A binder for this site has to cover exposed nonpolar side chains while finding partners for the charged groups right beside them, which are costly to strip of water. The target is a DNA-binding helix-turn-helix protein from Anaerococcus, and the binder is an antibody Fv.

Target sequence: MIVIADNNIRVLRAMKNVSQKELAKAVGVSQQTISTAENTSRMSLTTAKKIADYFDVKIDDIFLNKNTILNVNN

Starting Fv: VH: EVQLVQSGAEVKKPGESLKISCKGSGYKFTKKWIGWVRQMPGKGLEWMGIIDAGDSRARYSPSFQGQVTISADKSITTAYLQWSSLKASDTAMYYCARATIGMLLAFDYWGQGTLVTVSS VL: DIVMTQTPLSSPVTLGQPASISCRSSQSLEKIPGSFALSWLQQRPGQPPRLLIYKASERASGVPDRFSGSGAGTDFTLKISRVEAEDVGVYYCMQSRQDPWTFGGGTKVEIK

Co-folded model of the target and the binder:
Amino acid sequence: MIVIADNNIRVLRAMKNVSQKELAKAVGVSQQTISTAENTSRMSLTTAKKIADYFDVKIDDIFLNKNTILNVNN
Amino acid sequence: EVQLVQSGAEVKKPGESLKISCKGSGYKFTKKWIGWVRQMPGKGLEWMGIIDAGDSRARYSPSFQGQVTISADKSITTAYLQWSSLKASDTAMYYCARATIGMLLAFDYWGQGTLVTVSS
Amino acid sequence: DIVMTQTPLSSPVTLGQPASISCRSSQSLEKIPGSFALSWLQQRPGQPPRLLIYKASERASGVPDRFSGSGAGTDFTLKISRVEAEDVGVYYCMQSRQDPWTFGGGTKVEIK
């Protein structure tokens, strides 16, 4: 089953005028990790926190109050 | 406590250069944005532009593009507004203000203002 | 450019009575679903502007609850439930939805 969730990463990037590549470098992940997070809302809790910290927002500001799958790896 | 402290009033002649400052304190300077707003005598507010203090990238209102330069120095948590050649029409009060993405870039704290007077 | 239209231009009010200020934008100010990049500023005589309301309806820190903001899309309102002497000044709406950021023309609130 595929759970589709909206997120604000594209809007936040536009507000800060940064590319996916620039965001990836700033948070210490691959550009593909950012692309996957932006297009599918699939991201680890660690990645979500790094993105939120980079934009100086709360994690809730990344998501649109819809069901979201977070990939939590131990 | 968040504070934005601007440099003092300036009296200048047309053609002179000027650089005014806005020092931020009480917060992580590189996490926020600093905008500049002009208020001509007896008039309303005009957005001049804004700088992301984290990457030093500035954006300008088309009305001010090429007229001023906005910059920041992270090491002293200070933003600047500068003119290479002042005109009498630059006489105004100039405010810096802080913005944050989480508030959709509302200006949450303001400097006290710098009065710039340009006359012959 | 997004044009911001404020009414009235002047709002003389009796102490203790409510005041209402309207701001209308030429385009929607929705930046994120359900959230509007619209703020209200107060400028008391001789002072810098001060943030009252952000995201159309959120009160800034230290702002008394007699100030409230409402609205969506293109139509926004600032209300002062009971005007006090310290509320005298000029009020501006501002949009930060897109560049250039623009202000309303201002509304002067004064005691009659």

Numbering is sequential along each chain. At the start, heavy-chain CDR3 and light-chain CDR1 gather around the target's Met15, while heavy-chain Lys32, Asp52 and Arg57 form salt bridges with the target's Asp56, Lys16 and Glu22, respectively. All structures here are predictions, and every effect on binding is computed from them rather than measured. Each variant is made from, and compared with, the best design so far, called the parent.

Heavy-chain Ile101, in CDR3, lies against the target's Met15, Lys16 and Val57. What does the swap I101R do?

It is computed to be strongly unfavorable, and the parent stays. The variant has no reliable predicted placement on the target. Arginine probably brings too much length and charge to a largely nonpolar spot next to the target's positive Lys16.

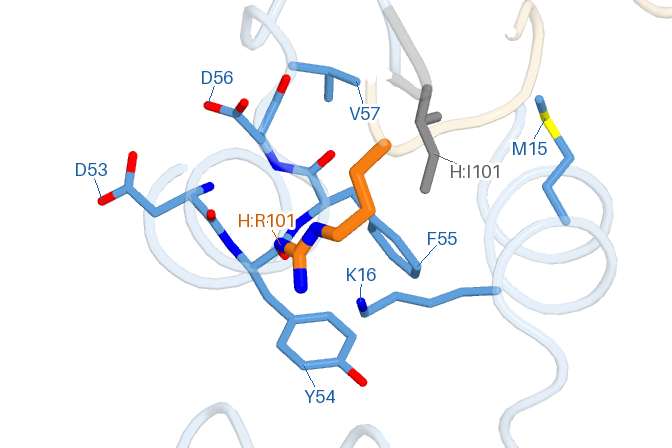
Heavy-chain I101R laid onto the parent's pose, with the old side chain gray, the new one orange and target residues, including Met15, Lys16 and Val57, blue. Only one of the repeated predictions is pictured each time, with dashes for its possible hydrogen bonds; some don't hold up in repeat predictions, and the text doesn't count them.

In heavy-chain CDR1, Trp33 rests on the target's Met15 and Lys16. How does W33F compare?

This variant ranks higher and becomes the parent. Phe33 stays against Lys16 but gives up the contact with Met15. The contacts alone do not explain the gain, though a smaller, wholly nonpolar ring may fit more easily beside the lysine's hydrocarbon stem.

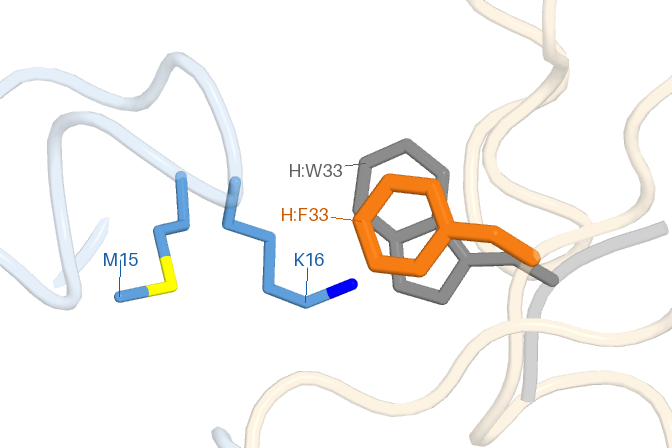
Heavy-chain W33F beside the target's Met15 and Lys16.

What happens when I101M puts a flexible, unbranched side chain where heavy-chain Ile101 meets the target's Met15, Lys16 and Val57?

The ranking hardly moves, so isoleucine is kept. Met101 holds on to Met15 and Lys16 and trades Val57 for the target's Leu12 and Phe55. Elsewhere, heavy-chain Lys31 gains a salt bridge to the target's Asp53, and light-chain Ile32 reaches the target's Val11. Methionine seems to supply comparable nonpolar bulk, with the added contacts perhaps offset by the cost of ordering it.

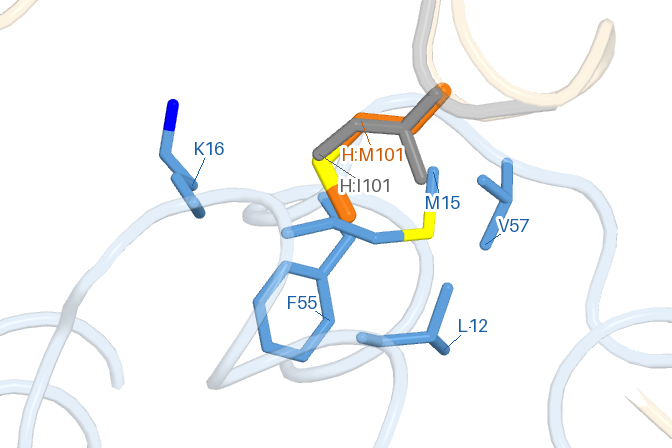
Heavy-chain I101M among the target's Leu12, Met15, Lys16, Phe55 and Val57.

Threonine branches at the same carbon as isoleucine. How does heavy-chain I101T fare against the target's Met15, Lys16 and Val57?

It ranks far lower and is dropped, with no dependable model of the complex. The likely trouble is that threonine both fills less space and brings a hydroxyl into nonpolar surroundings.

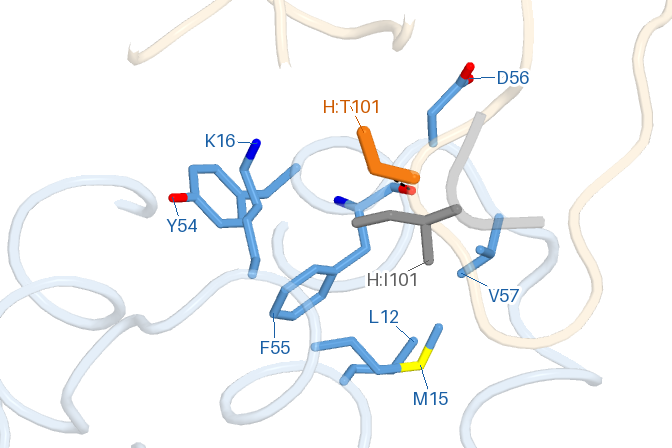
Heavy-chain I101T with nearby target residues, including Met15, Lys16 and Val57.

Valine has threonine's shape with a methyl in place of the hydroxyl. What does heavy-chain I101V do at the same patch, where isoleucine touches the target's Met15, Lys16 and Val57?

The swap is computed to be unfavorable, though less so than threonine, and Ile101 remains. Val101 contacts the target's Leu12, Met15 and Lys16 but loses Val57, while light-chain Ile32 picks up the target's Val11. Nonpolar character appears to preserve the binding arrangement, but valine may be too short to fill the space.

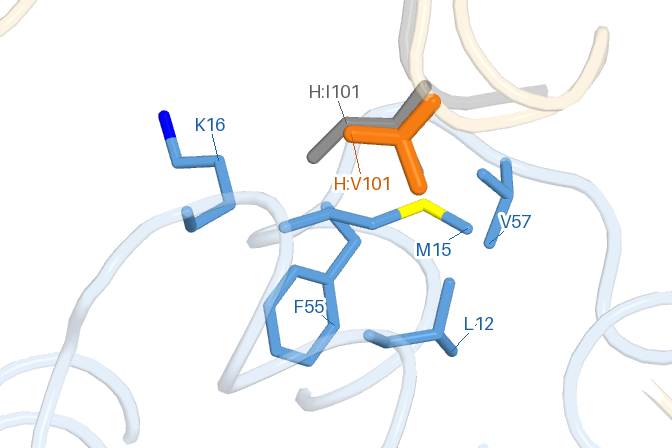
Heavy-chain I101V with the target's Leu12, Met15, Lys16, Phe55 and Val57.

Light-chain Lys31, in CDR1, lies across the target's Val11 and Met15. What follows from K31Q?

The variant ranks higher and takes over as parent. Gln31 touches the same residues, so no new contact accounts for the result. Plausibly, a neutral amide costs less than a charge to hold against this nonpolar face of the helix.

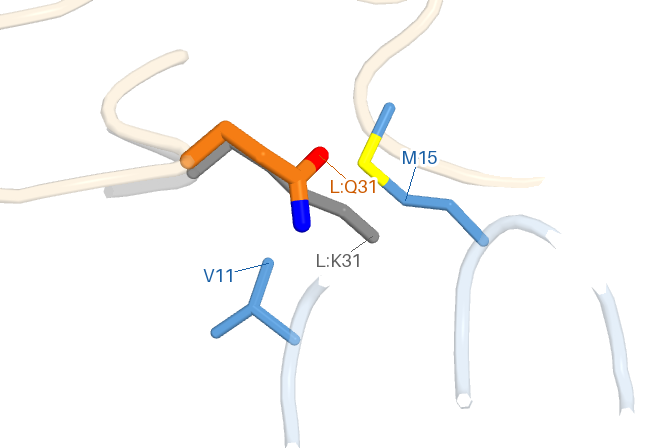
Light-chain K31Q next to the target's Val11 and Met15.

Heavy-chain Arg57, in CDR2, hydrogen-bonds to the backbone of the target's Asn17 and pairs with its Glu22, while heavy-chain Gly102 only grazes the target's Val57 and Asp61. Where does R57E/G102V rank?

It ranks far lower, and neither swap is kept. Glu57 makes a hydrogen bond to Asn17, but the salt bridge is gone, and Val102 is as loosely engaged as glycine was. Placing a negative charge near Glu22 is a likely cause, although this variant cannot separate the two swaps.

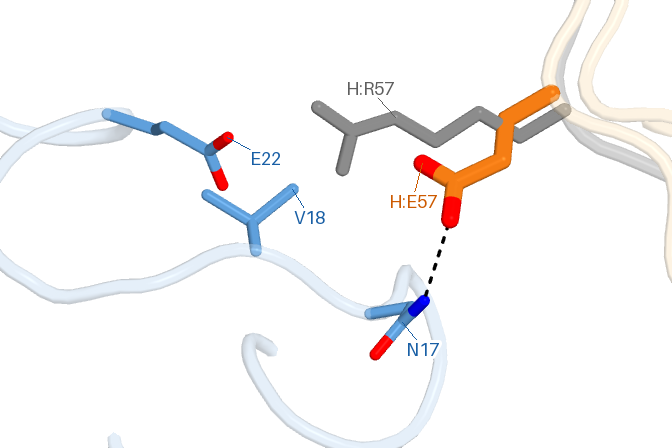
Heavy-chain R57E with the target's Asn17, Val18 and Glu22.

Suppose I101W sets a broad aromatic ring where heavy-chain Ile101 contacts the target's Met15, Lys16 and Val57. What is the effect?

The swap is computed to be strongly unfavorable, leaving the parent in place. No trustworthy bound arrangement emerges. Hydrophobicity alone seems insufficient here, and the rigid indole is probably too large for the space.

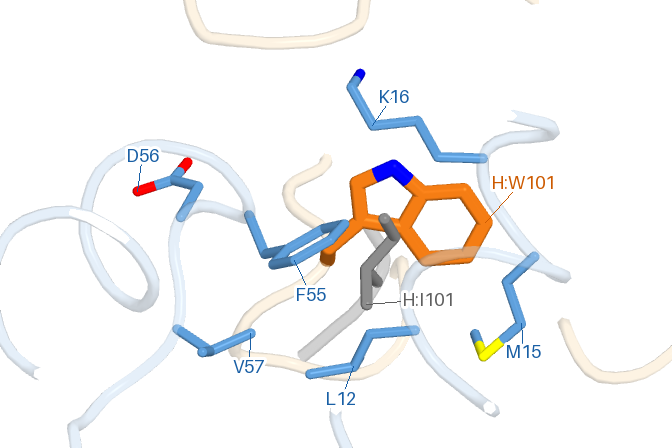
Heavy-chain I101W amid target residues including Leu12, Met15, Lys16 and Val57.

Heavy-chain Phe33 leans on the target's Lys16, and heavy-chain Arg57 engages the target's Asn17 backbone and Glu22. What comes of F33W/R57F?

This pair ranks far lower and is set aside, its position on the target too uncertain to read. Tryptophan at 33 has already ranked below phenylalanine, but by a smaller margin. That suggests a further cost from Phe57, which can supply neither arginine's hydrogen bond nor its charge.

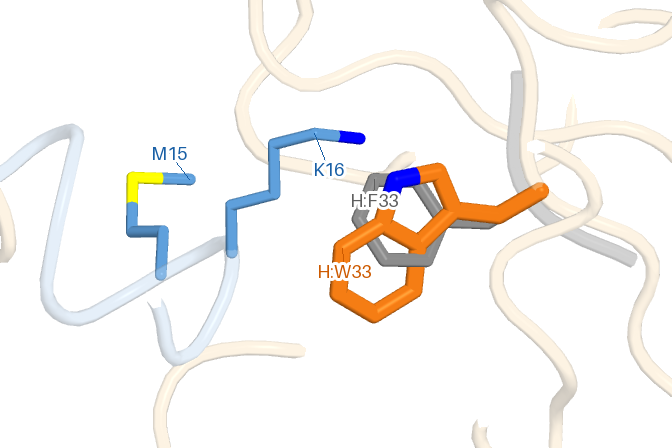
Heavy-chain F33W alongside the target's Met15 and Lys16.

F33Y adds just a hydroxyl to the heavy-chain ring that sits against the target's Lys16. Does the ranking change?

Yes, the variant ranks lower, and Phe33 stays. Tyr33 only brushes the target's Met15 and Lys16. Heavy-chain Thr100 gains a hydrogen bond to the target's Asp56, while heavy-chain Lys31 loses its packing against that residue. The hydroxyl may need room or water, easing the ring away from the surface.

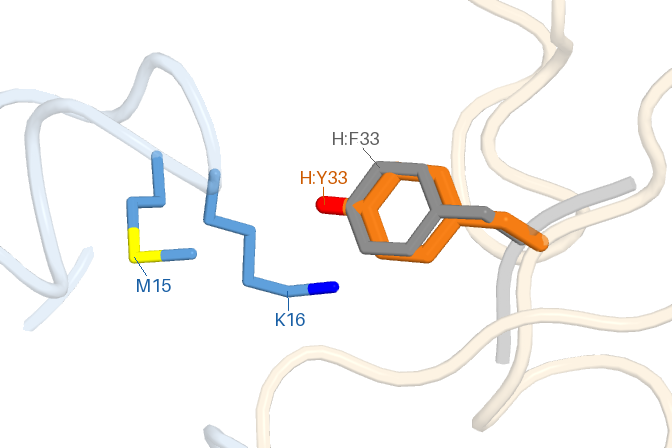
Heavy-chain F33Y near the target's Met15 and Lys16.

The target's Lys16 is positively charged, and heavy-chain Phe33 meets it with a neutral ring. How does an acid do there, in F33E?

It is computed to be strongly unfavorable and is not carried forward. The prediction settles on no clear complex. Since Lys16 already pairs with heavy-chain Asp52, a second acid probably crowds like charges together while removing nonpolar cover from the lysine's stem.

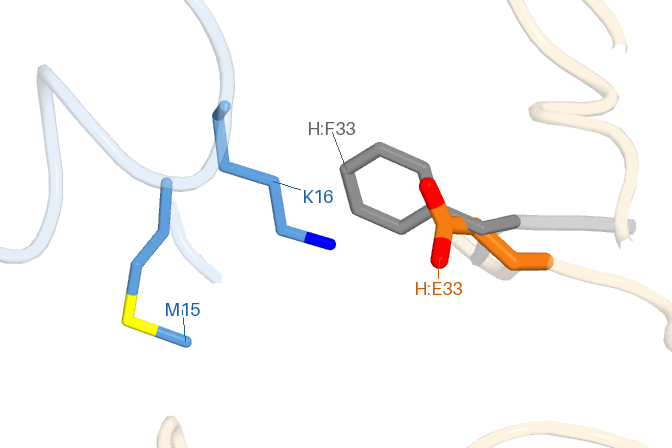
Heavy-chain F33E with the target's Met15 and Lys16.

Heavy-chain Asp55, in CDR2, has no consistent contact with the target, and light-chain Ile32, in CDR1, touches the target's Asn8. What results from heavy-chain D55L/light-chain I32M?

Together they are computed to be favorable, and the variant becomes the parent. Leu55 settles against the target's Lys16, and Met32 keeps Asn8 while extending to the target's Val11 and Leu12. Heavy-chain Thr100 also gains a hydrogen bond to the target's Asp56. Wider nonpolar coverage is a reasonable explanation, but neither swap can be credited alone.

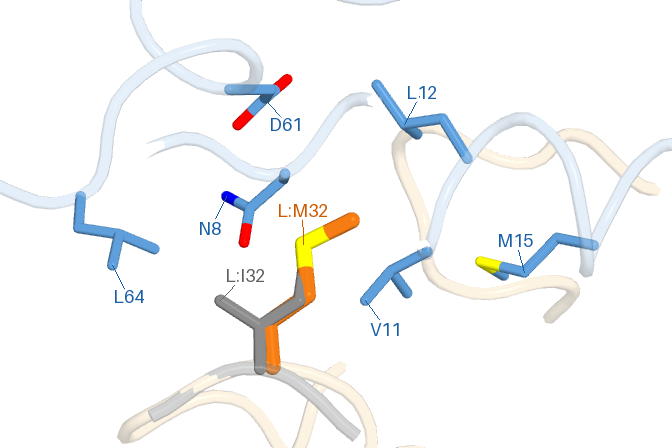
Light-chain I32M with target residues including Asn8, Val11 and Leu12.

In this parent, heavy-chain Gly102 skims the target's Asp56, Val57 and Asp61. What does G102V do by itself?

It ranks about level with the parent, which is retained. Val102 makes the same marginal contacts, and the hydrogen bond from heavy-chain Thr100 to Asp56 is lost. This tolerance points to R57E as the main liability in the earlier R57E/G102V variant, although the parent has changed since then.

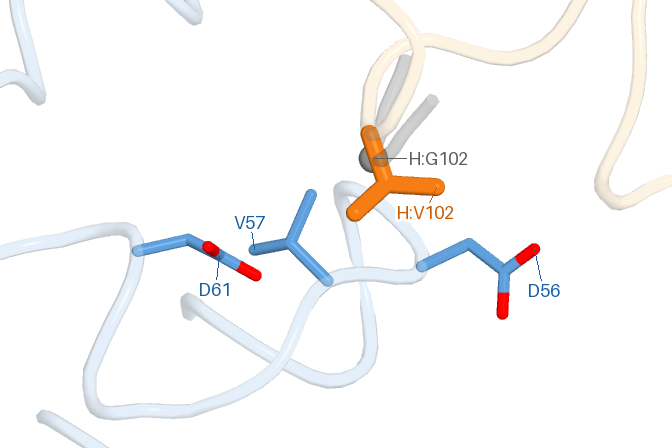
Heavy-chain G102V beside the target's Asp56, Val57 and Asp61.

Heavy-chain Asp52, in CDR2, forms a salt bridge with the target's Lys16. What if D52E lengthens it by one methylene?

The variant ranks lower, so Asp52 is kept. Glu52 preserves the salt bridge and also presses against Lys16, but heavy-chain Thr100 loses its hydrogen bond to the target's Asp56. That bond also disappears with G102V at no evident cost, so strain in fitting the longer acid may be the better explanation.

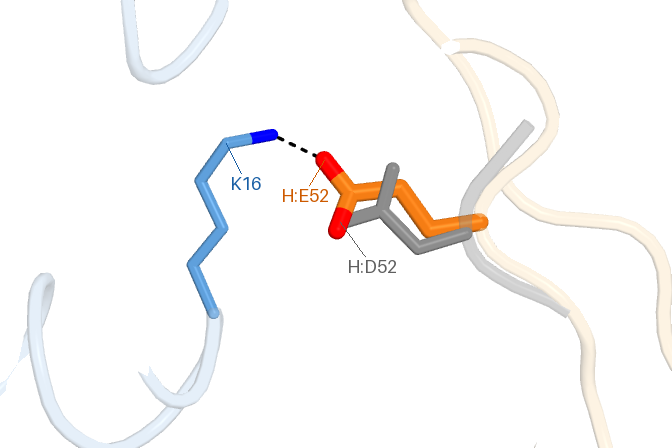
Heavy-chain D52E and the target's Lys16.

Heavy-chain Lys32, in CDR1, pairs with the target's Asp56, and heavy-chain Leu105, in CDR3, helps cover the target's Met15. How does K32H/L105A fare?

The combination is computed to be strongly unfavorable and is discarded. His32 scarcely reaches Asp56, and Ala105 has little contact with Met15. In addition, heavy-chain Thr100 loses its bond to Asp56, and heavy-chain Ile101 comes away from the target's Val57. Giving up a salt bridge and nonpolar bulk together probably loosens the region, with each swap's share unknown.

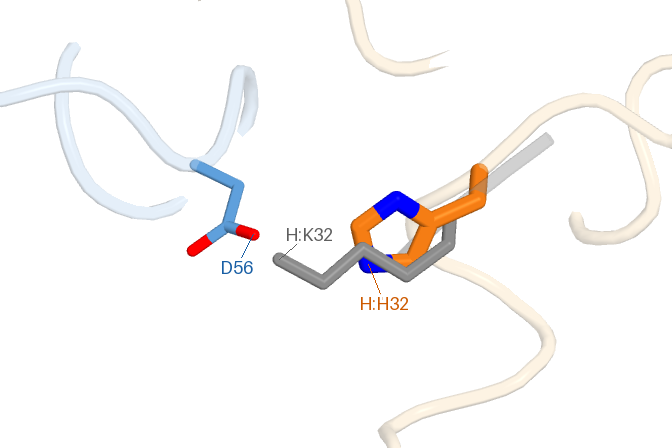
Heavy-chain K32H and the target's Asp56.

Asparagine is close to isoleucine in mass. What happens when heavy-chain I101N presents it to the target's Met15, Lys16 and Val57?

The variant ranks far lower, and Ile101 stays. No convincing docked structure is predicted. As with threonine, a short polar side chain probably has to shed water without finding suitable hydrogen-bond partners.

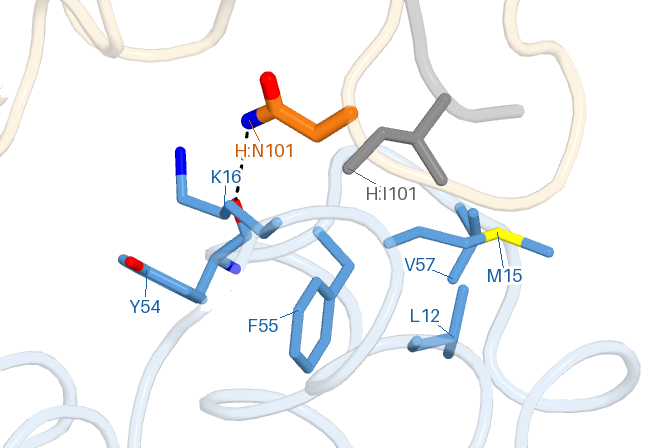
Heavy-chain I101N among target residues including Met15, Lys16, Phe55 and Val57.

Heavy-chain Leu105 sits against the target's Met15. Where does L105Y place?

It ranks about the same, and the parent keeps leucine. Tyr105 maintains the contact with Met15 and adds a hydrogen bond to its backbone. There seems to be room for a ring, and the new bond may do little more than replace one with water.

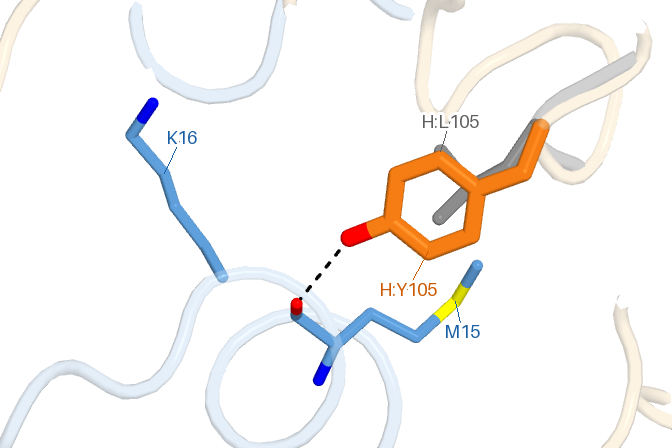
Heavy-chain L105Y next to the target's Met15 and Lys16.

The best design overall carries heavy-chain W33F/D55L and light-chain K31Q/I32M. It ranks far higher than the start, and its interface is predicted with moderate confidence.

Its sequence: VH: EVQLVQSGAEVKKPGESLKISCKGSGYKFTKKFIGWVRQMPGKGLEWMGIIDAGLSRARYSPSFQGQVTISADKSITTAYLQWSSLKASDTAMYYCARATIGMLLAFDYWGQGTLVTVSS VL: DIVMTQTPLSSPVTLGQPASISCRSSQSLEQMPGSFALSWLQQRPGQPPRLLIYKASERASGVPDRFSGSGAGTDFTLKISRVEAEDVGVYYCMQSRQDPWTFGGGTKVEIK

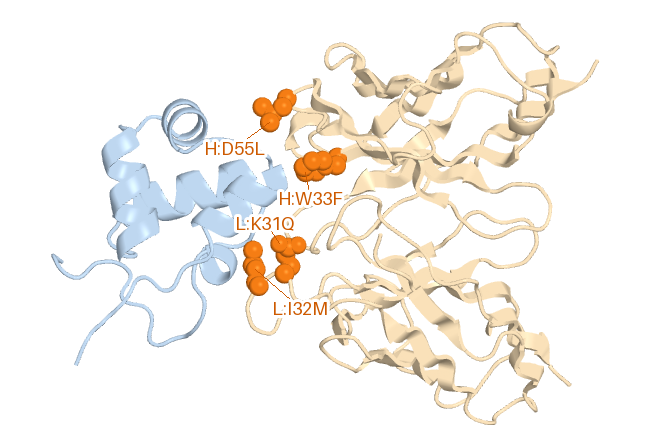
The whole final complex, with the target pale blue, the binder pale orange and the side chains that differ from the start as orange spheres.

The predictions favor a binder that surrounds the target's Met15 with fitted nonpolar side chains. Heavy-chain position 101 needs medium hydrophobic bulk, either isoleucine or methionine. Heavy-chain Leu104 and Leu105 add to the cover, with tyrosine tolerated at 105. Light-chain position 31 prefers neutral glutamine to lysine, and light-chain Met32 and Pro33 extend the interface over the target's Asn8, Val11, Leu12 and Leu64.

Around the target's Lys16, they favor the short acid of heavy-chain Asp52 and phenylalanine at heavy-chain 33, although that ring is not among the final model's main contacts. Heavy-chain Leu55 adds cover there, but is supported only jointly with light-chain Met32. The best design also keeps positive charges at heavy-chain 32 and 57, facing the target's Asp56 and Glu22.

On the heavy chain, the predictions argue against polar, charged, undersized or very bulky residues at 101, tryptophan, tyrosine or especially glutamate at 33, and a longer acid at 52. Paired swaps also caution against replacing Arg57, or giving up Lys32 together with the bulk at 105.